Biochemist: The target is a DUF952 domain-containing protein from Clavulina sp. PMI_390, possibly just one domain of it: MATSSESPHALEPTEPPKYLYKLIPSDAAPPDPMPVTLPLSELDAADGFIHVSTANQVPTTARLYFPQETVLYLARIEYPNVRQHVRWEVLGGILCALLYNGPRLGSAEIESVKKLERKGGNGDVEEETWDQVFHKHDGEGWLVW

The starting binder is an antibody Fv, numbered sequentially along each chain: VH: QVQLTESGPGLVAPSQSLSITCTVSGFSLTYSDIHWVRQPPGKGLEWLVVIASDGSSAYNSALKSRLSISKDNSKSQVFLKMNSLQTDDTAMYYCARDMPFLYWGQGTTLTVSS VL: DIELTQSPATLSVTPGDSVSLSCRASQSVRKYLHWYQQKSHESPRLLIKYSKTLESGIPSRFSGSGSGTDFTLSINSVETEDFGMYFCQQTGGESITFGGGTKLEIK

Folding the sequences together gives this model.
């Protein structure tokens, strides 16, 4: 009986997002063309849902889960296409979208992918932060609030 | 390089209001969530509130009627206000970045006493 | 709110001993359980995130385990710098809560 007292959309934002986003590390780089199903991350497989982010949560996710990565793939998902599989929950004061699509993520869900690269602090090369990378992409309109 | 620094009045009388500022450097408030946590002397940690990167907030329900949070992204400052102070609000007040909290400020002590 | 109960409240040990600290949640927090160390007059220090992931720079003698409601922080061969307070934190509920702490002290 540990389910929410309301429907999975009880906490959906009044202005729902146009997109949700999934950060994918380089060792799981999505193939082109996009397959029907990408491999699940260990966390997603263990939890039984796919962890996705709203646009404003993407930088935090990169810092917390991928601090050592120099390449990330950011998959963009049209929210209306997956809405029936999304549950909104507040986790530690932060409103999060949880995607219960099997779990499955692939060509039916992903609208497009953006490759993000940062300079690693390897040898004499000055390390770039993920925040600096996202700042360089400000104004491109791909991360939609 | 990432730093958070709390500042506040130190000593306040009961029933008055508190304003504490968290000043950040080495990162942008447009990409980060900031939390406030307090710790009474010799006791454990109590989460108070978060202000997310987009400016939305969530409060500890037990304290919500007395708390408000706001920020100024351009000044790299987050502001906590607490009304109707009582002596049991005496604590160290910390701000912290994101969740879980890898980066904490050093804290600022608030003493509520006559 | 999800209550976190830490036990024991105080653990007295000799350097070199191995110890386990318990954190129990009043309802499932899945893997959203984190551990902090706090020494006198210092801010808390993140040790373990998401039940078992060791934070960068934390010695490998620290480890975490558990999911759902029962969690354990283990320290293999305690060193003198490990004495202090240890707090668990959950972020799996709507709000954040911390356990009451375990004091690790020299016997």
């Amino acid at each position: 009986m540990a389910t929410s007292s309301e429907s999975p959309h009880a906490l959906e934002p009044t202005e729902p997002p146009k997109y949700l986003y999934k950060l994918i590390p380089s060792d799981a780089a999505p193939p082109d063309p996009m397959p029907v199903t990408l491999p699940l991350s260990e966390l997603d497989a263990a939890d039984g849902f796919i962890h996705v982010s709203t646009a404003n949560q993407v930088p935090t996710t990169a810092r917390l889960y991928f601090p050592q990565e120099t390449v990330l793939y950011l998959a963009r998902i049209e929210y209306p296409n997956v809405r029936q599989h999304v549950r909104w929950e507040v986790l530690g004061g932060i409103l999060c979208a949880l995607l219960y699509n099997g779990p499955r993520l692939g060509s039916a869900e992903i609208e497009s992918v953006k490759k993000l690269e940062r300079k690693g602090g390897n040898g004499d090369v000055e390390e770039e932060t993920w925040d600096q990378v996202f700042h360089k992409h400000d104004g491109e309109g791909w991360l939609v609030w | 390089q990432v730093q958070l620094t709390e500042s506040g009045p130190g000593l306040v009388a009961p029933s008055q209001s508190l304003s504490i500022t968290c000043t950040v450097s080495g990162f942008s408030l447009t990409y980060s969530d900031i939390h406030w946590v307090r710790q009474p002397p010799g006791k454990g940690l109590e989460w108070l509130v978060v202000i997310a990167s987009d400016g939305s907030s969530a409060y500890n329900s037990a304290l919500k009627s007395r708390l408000s949070i706001s920020k100024d992204n351009s000044k790299s400052q987050v502001f906590l206000k607490m009304n109707s102070l009582q002596t049991d609000d005496t604590a160290m007040y910390y701000c912290a970045r994101d969740m879980p909290f890898l980066y904490w400020g050093q804290g600022t002590t608030l003493t509520v006493s006559s | 709110d999800i209550e976190l109960t830490q036990s024991p409240a105080t653990l007295s040990v000799t350097p070199g001993d191995s110890v386990s600290l318990s954190c129990r949640a009043s309802q499932s927090v899945r893997k959203y359980l984190h551990w902090y160390q706090q020494k006198s007059h210092e801010s808390p220090r993140l040790l373990i995130k998401y039940s078992k992931t060791l934070e960068s720079g934390i010695p490998s003698r620290f480890s975490g385990s558990g999911s759902g409601t029962d969690f354990t922080l283990s320290i293999n061969s305690v060193e003198t710098e490990d004495f202090g307070m240890y707090f668990c934190q959950q972020t799996g509920g709507e709000s954040i809560t911390f356990g009451g702490g375990t004091k690790l002290e020299i016997k």

Where does it sit?

Structural biologist: Its heavy chain faces the target's helical N56, T60, R63 and D131. Its light chain lies along target E89 to G93, and both chains meet the turn at target G92 and G93. Every structure and binding outcome here is computed, not measured.

Biochemist: If heavy-chain Y31→S + M99→L were the only difference from the starting design, would predicted binding stay the same?

Structural biologist: No, it is predicted to fall sharply. In CDR-H1, Y31 rests against target P59, D131 and H135 and hydrogen-bonds to D138. Serine keeps only P59 and a backbone bond to target R63. In CDR-H3, leucine covers target G92 as methionine does, so the missing ring is the likelier cause.

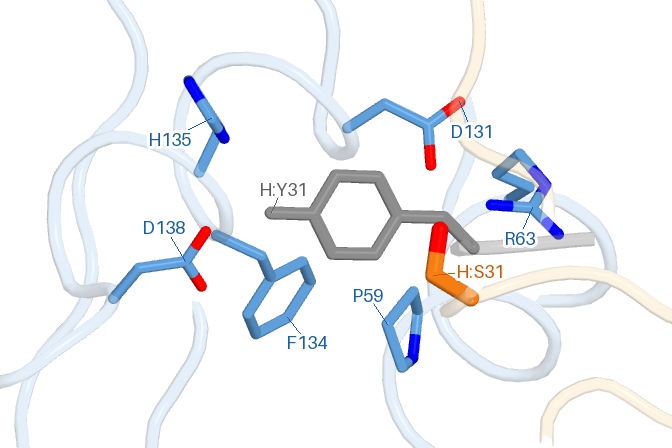
Heavy-chain Y31→S near target P59, H135 and D138, with the old side chain gray, the new one orange and target residues blue. In every panel, a dashed line is a polar contact in that particular model; the description keeps to bonds found in a majority of the models.

Biochemist: Assume heavy-chain Y31→V + M99→W are introduced. Is binding predicted to drop?

Structural biologist: Yes, it's predicted to drop. Valine touches target P59 and W145 but loses D131, H135 and D138. Tryptophan adds hydrogen bonds to the backbone of target L91 and G92, while heavy-chain S32 loses target R63. Neither small replacement seems to match tyrosine's reach.

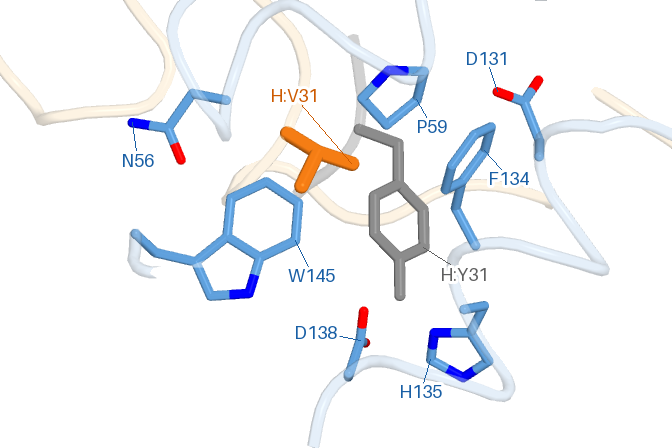
Heavy-chain Y31→V beside target P59, H135, D138 and W145.

Biochemist: Would heavy-chain F101→Y + light-chain Y32→R be expected to raise or lower binding?

Structural biologist: Raise it, most likely, and this becomes the running best. In CDR-L1, Y32 only grazes the target, whereas arginine lies against target L91, perhaps using its long aliphatic stem. Heavy-chain framework W47 also gains contact with target G93. Position 101, in CDR-H3, makes no lasting contact either way, but the mutations aren't tested separately.

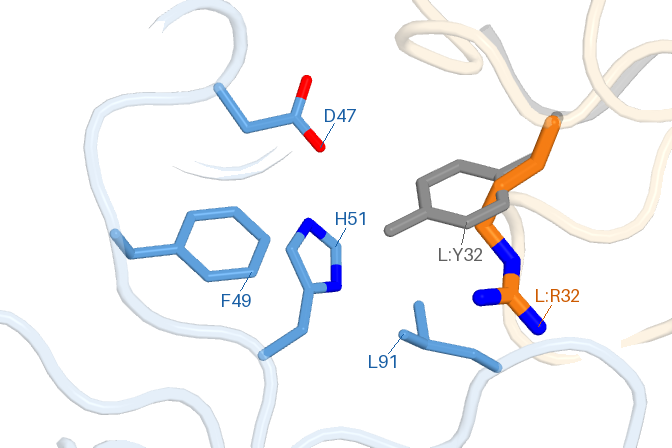
Light-chain Y32→R among target D47, F49, H51 and L91.

Biochemist: In the next round, would heavy-chain H35→Y + light-chain R30→K hurt how this binder sticks?

Structural biologist: Yes, it's predicted to hurt badly. In CDR-L1, R30 leans on target F49 and forms a salt bridge with E89. Lysine gives up both and turns to target D47, so charge alone seems insufficient. Position 35, in CDR-H1, only skims the target either way. Light-chain R32 also leaves target L91 for H51.

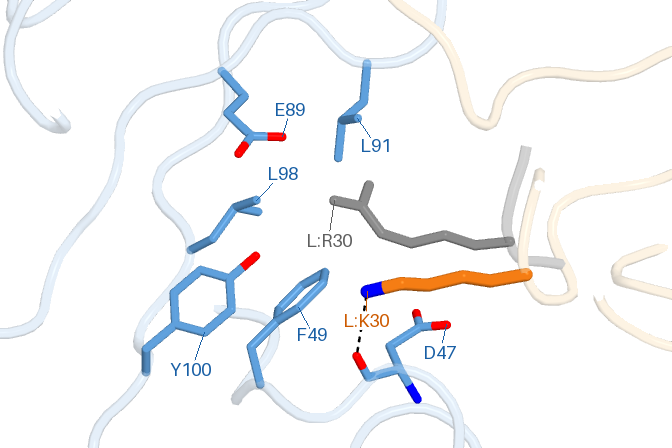
Light-chain R30→K near target D47, F49 and E89.

Biochemist: What's the verdict on light-chain E94→S + S95→E?

Structural biologist: Neutral, with predicted binding about unchanged, so the running best stays. In CDR-L3, serine keeps glutamate's contact with target V90 and its backbone bond to G93, which suggests the acid is dispensable. Position 95 contributes little before or after.

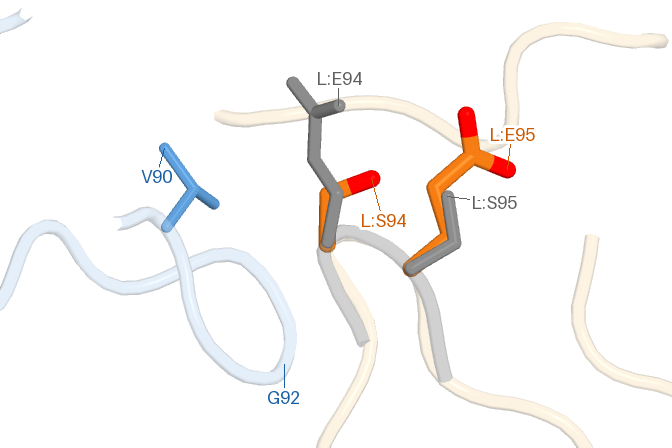
Light-chain E94→S + S95→E beside target V90 and G92.

Biochemist: Would light-chain Q27→T + G93→L tighten or loosen the grip?

Structural biologist: Loosen it, by prediction. Position 27, in CDR-L1, holds no steady contact. Position 93, in CDR-L3, keeps its backbone bond to target G92, so the contacts don't explain the loss. The loop may need glycine's flexibility.

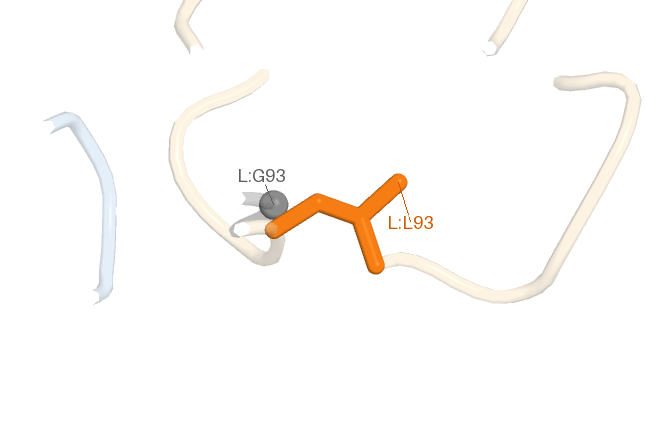
Light-chain G93→L, with no target residue near enough to draw.

Biochemist: With heavy-chain S53→D + light-chain G92→F as the only difference, would modelled binding remain the same?

Structural biologist: No, the predicted decrease is large. In CDR-H2, S53 hydrogen-bonds to the backbone of target N56. Aspartate, lacking a hydroxyl to donate, merely rests against that residue. Phenylalanine in CDR-L3 gains contact with target L91, but light-chain R30 loses target E89 and heavy-chain S32 loses target R63. Either mutation could be responsible.

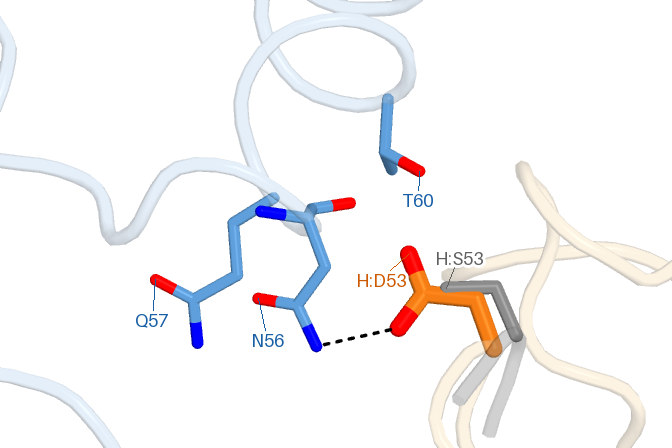
Heavy-chain S53→D beside target N56, Q57 and T60.

Biochemist: Suppose heavy-chain R97→I + light-chain S95→G go in. Is binding predicted to drop?

Structural biologist: Yes, steeply, and the model can no longer place the antibody reliably. In CDR-H3, R97 forms a salt bridge with target D131 and lies against R63 despite their like charges. Isoleucine cannot supply that bridge, though glycine might also unsettle CDR-L3.

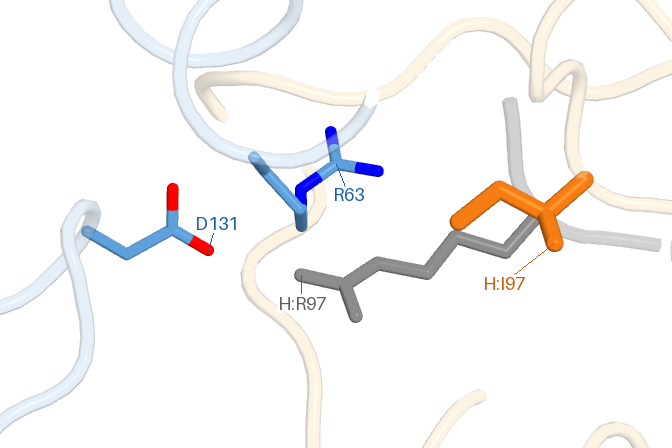
Heavy-chain R97→I near target R63 and D131.

Biochemist: Relative to the running best, would heavy-chain D33→V + light-chain K49→Q be expected to raise or lower binding?

Structural biologist: They are predicted to lower it greatly, with no trustworthy arrangement to inspect. In the running best, D33 of CDR-H1 brushes target T60 and I94, and framework K49 hydrogen-bonds to the backbone of target L64. The shorter glutamine may miss that bond, but the cause is unresolved.

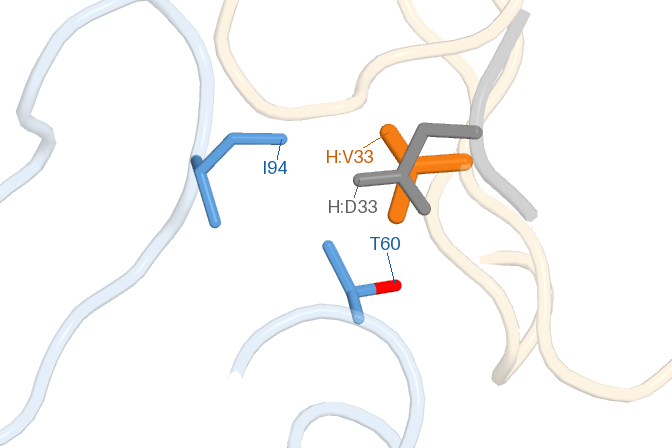
Heavy-chain D33→V near target T60 and I94.

Biochemist: Would heavy-chain D54→L + light-chain G93→Q be expected to hurt binding?

Structural biologist: Yes, it's predicted to hurt. Leucine in CDR-H2 still touches target N56, and glutamine keeps the backbone bond to target G92, though heavy-chain W47 loses target G93. These contacts explain little, but both replacements of light-chain G93 accompany a decline, which fits a preference for glycine.

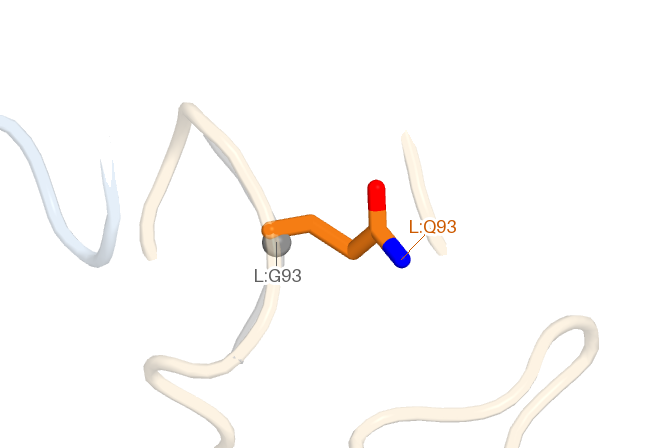
Light-chain G93→Q, with no target residue within drawing range.

Biochemist: And the verdict on heavy-chain D54→N + light-chain K31→R?

Structural biologist: Favourable: predicted binding improves, and both join the running best. In CDR-L1, K31 just brushes target A46 and D47, whereas arginine forms a salt bridge with target E42 in the same helix. Asparagine keeps the contact with target N56. The longer reach is a plausible explanation, though neither mutation is isolated.

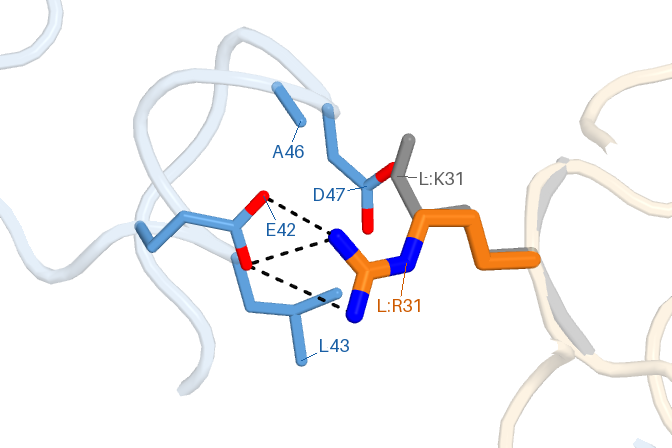
Light-chain K31→R beside target E42, L43, A46 and D47.

Biochemist: Would heavy-chain M99→T + light-chain T91→I tighten or loosen the grip?

Structural biologist: Loosen it greatly, the prediction says, leaving the docking uncertain. M99 covers target G92 and I94, while T91, in CDR-L3, pairs with the backbone of target G92. Shortening one side chain and enlarging the other may spoil the fit around that turn.

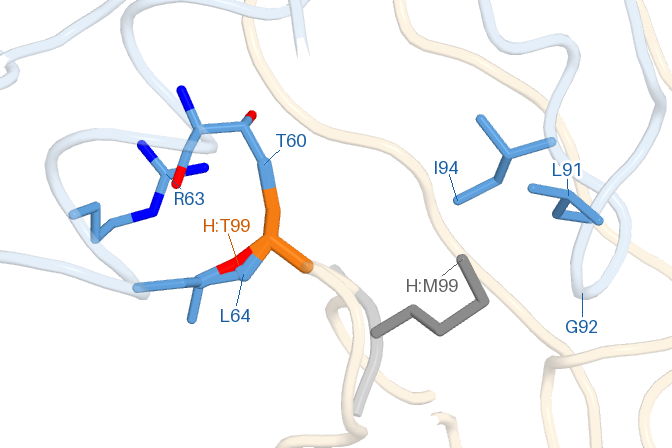
Heavy-chain M99→T near target L91, G92 and I94.

Biochemist: If only heavy-chain V50→S + light-chain R32→W changed, would predicted binding hold?

Structural biologist: No, it is predicted to fall heavily, and no dependable complex emerges. In CDR-H2, V50 offers a nonpolar surface to target G93 and I94, which serine would probably supply poorly. Rigid tryptophan may also fit worse than arginine against target L91.

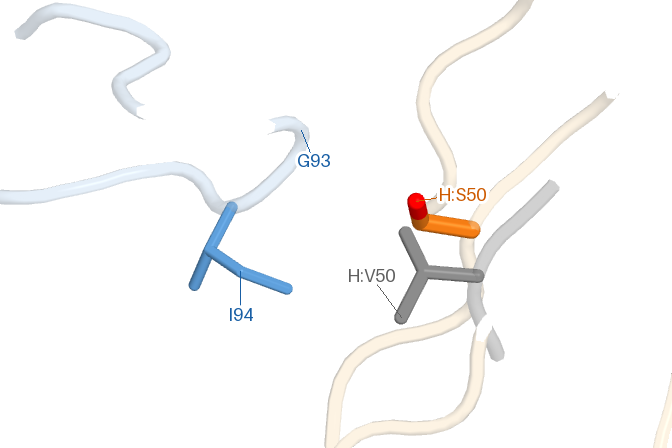
Heavy-chain V50→S next to target G93 and I94.

Biochemist: Assume light-chain R31→N + T91→L. Is binding predicted to drop?

Structural biologist: Yes, by a lot. Asparagine loses the salt bridge to target E42, and leucine loses the backbone bond to target G92. Heavy-chain W47 and M99 also come away from that turn. Both larger, nonpolar replacements for T91 fare poorly, suggesting limited room, though each has a partner mutation.

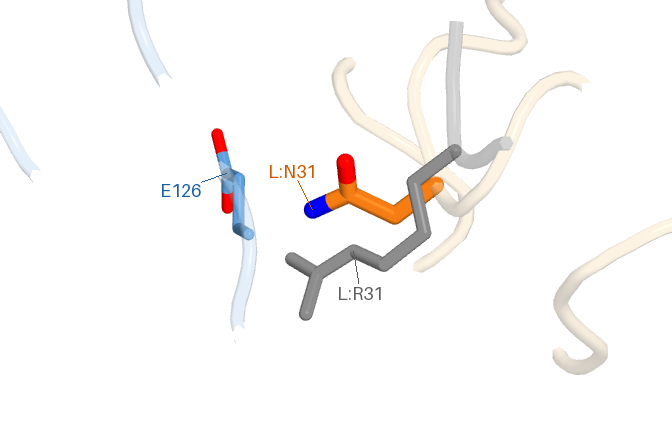
Light-chain R31→N with target E126, the old binder laid onto the new pose.

Biochemist: Would light-chain R30→H + I96→N be expected to raise or lower binding?

Structural biologist: Lower it substantially, most likely, and the placement becomes unreliable. Histidine is shorter than arginine and mostly neutral, so it probably cannot bridge to target E89. Asparagine also replaces the nonpolar side chain that CDR-L3 sets against target G92.

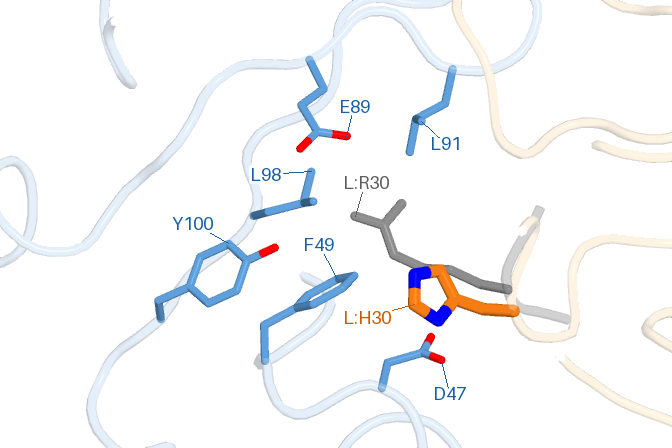
Light-chain R30→H near target F49 and E89, the variant laid onto the earlier design's pose.

Biochemist: Would heavy-chain F27→S + light-chain I96→N hurt how it sticks?

Structural biologist: Yes, it's predicted to hurt severely. In CDR-H1, serine hydrogen-bonds to target D131, which F27 hardly reaches. Asparagine trades packing on target G92 for a hydrogen bond to its backbone. Meanwhile heavy-chain S32 loses target R63, and heavy-chain N54 loses target N56. The new bonds apparently don't make up for losing hydrophobic side chains that may also support the loops.

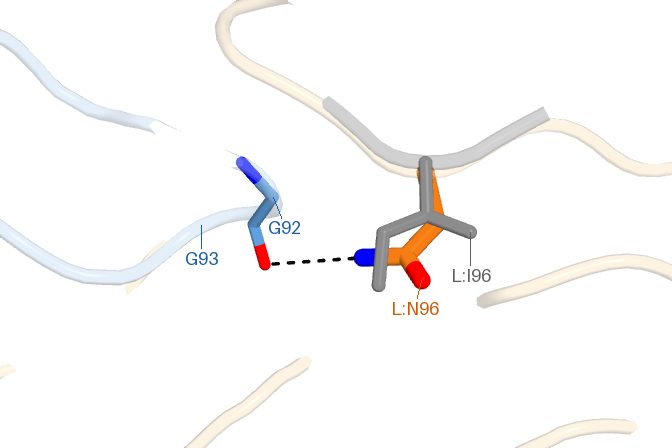
Light-chain I96→N beside target G92 and G93.

Biochemist: What's the verdict on heavy-chain A58→N + light-chain R30→Y?

Structural biologist: Unfavourable, with much weaker predicted binding. Asparagine in CDR-H2 keeps alanine's contact with target G93 and adds a hydrogen bond to its backbone. Tyrosine, however, loses target F49 and E89 and only grazes D47. Every replacement of R30 accompanies a large loss, which points toward arginine.

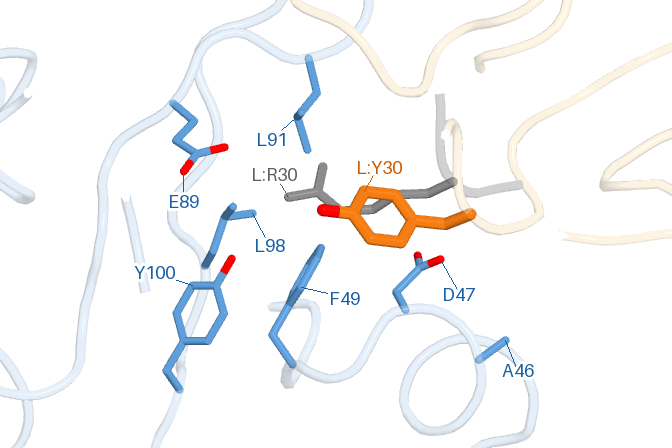
Light-chain R30→Y near target D47, F49 and E89.

Biochemist: Which design comes out best overall?

Structural biologist: The one carrying heavy-chain D54→N + F101→Y and light-chain K31→R + Y32→R. It is predicted to bind far better than the start, with a confidently modelled interface.

Its sequence is: VH: QVQLTESGPGLVAPSQSLSITCTVSGFSLTYSDIHWVRQPPGKGLEWLVVIASNGSSAYNSALKSRLSISKDNSKSQVFLKMNSLQTDDTAMYYCARDMPYLYWGQGTTLTVSS VL: DIELTQSPATLSVTPGDSVSLSCRASQSVRRRLHWYQQKSHESPRLLIKYSKTLESGIPSRFSGSGSGTDFTLSINSVETEDFGMYFCQQTGGESITFGGGTKLEIK

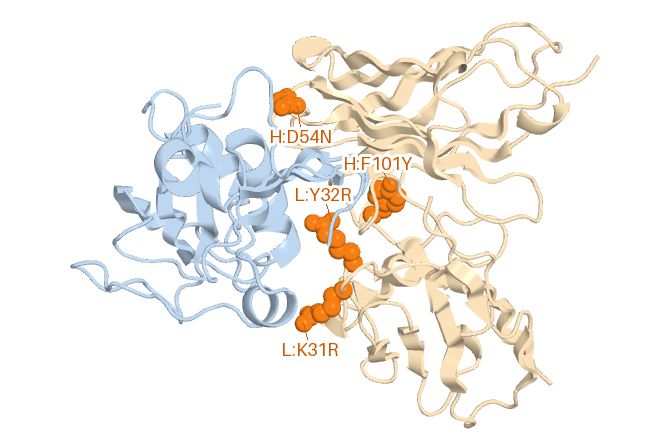
The whole final complex, with the target pale blue, the binder pale orange and side chains that differ from the start as orange spheres.

Biochemist: So what does this target want from a binder?

Structural biologist: With the caveat that the mutations come in pairs, the predictions favour arginines at light-chain 30, 31 and 32, meeting target E89, E42 and L91 respectively. On the heavy chain, they favour tyrosine at 31 reaching target H135 and D138, a small hydroxyl at 53 for target N56, and arginine at 97 for target D131. Heavy-chain S32 and D98 hold target R63, and light-chain K49 and Y50 hold target L64 and Y65.

Around the target's G92 and G93 turn, they favour nonpolar heavy-chain V50 and M99 and light-chain I96, with compact light-chain T91 and G93 pairing through their backbones. Light-chain 94 and 95 look more tolerant. The predictions weigh against shortening the arginines, shrinking heavy-chain Y31, crowding CDR-L3, or trading nonpolar packing for an extra hydrogen bond.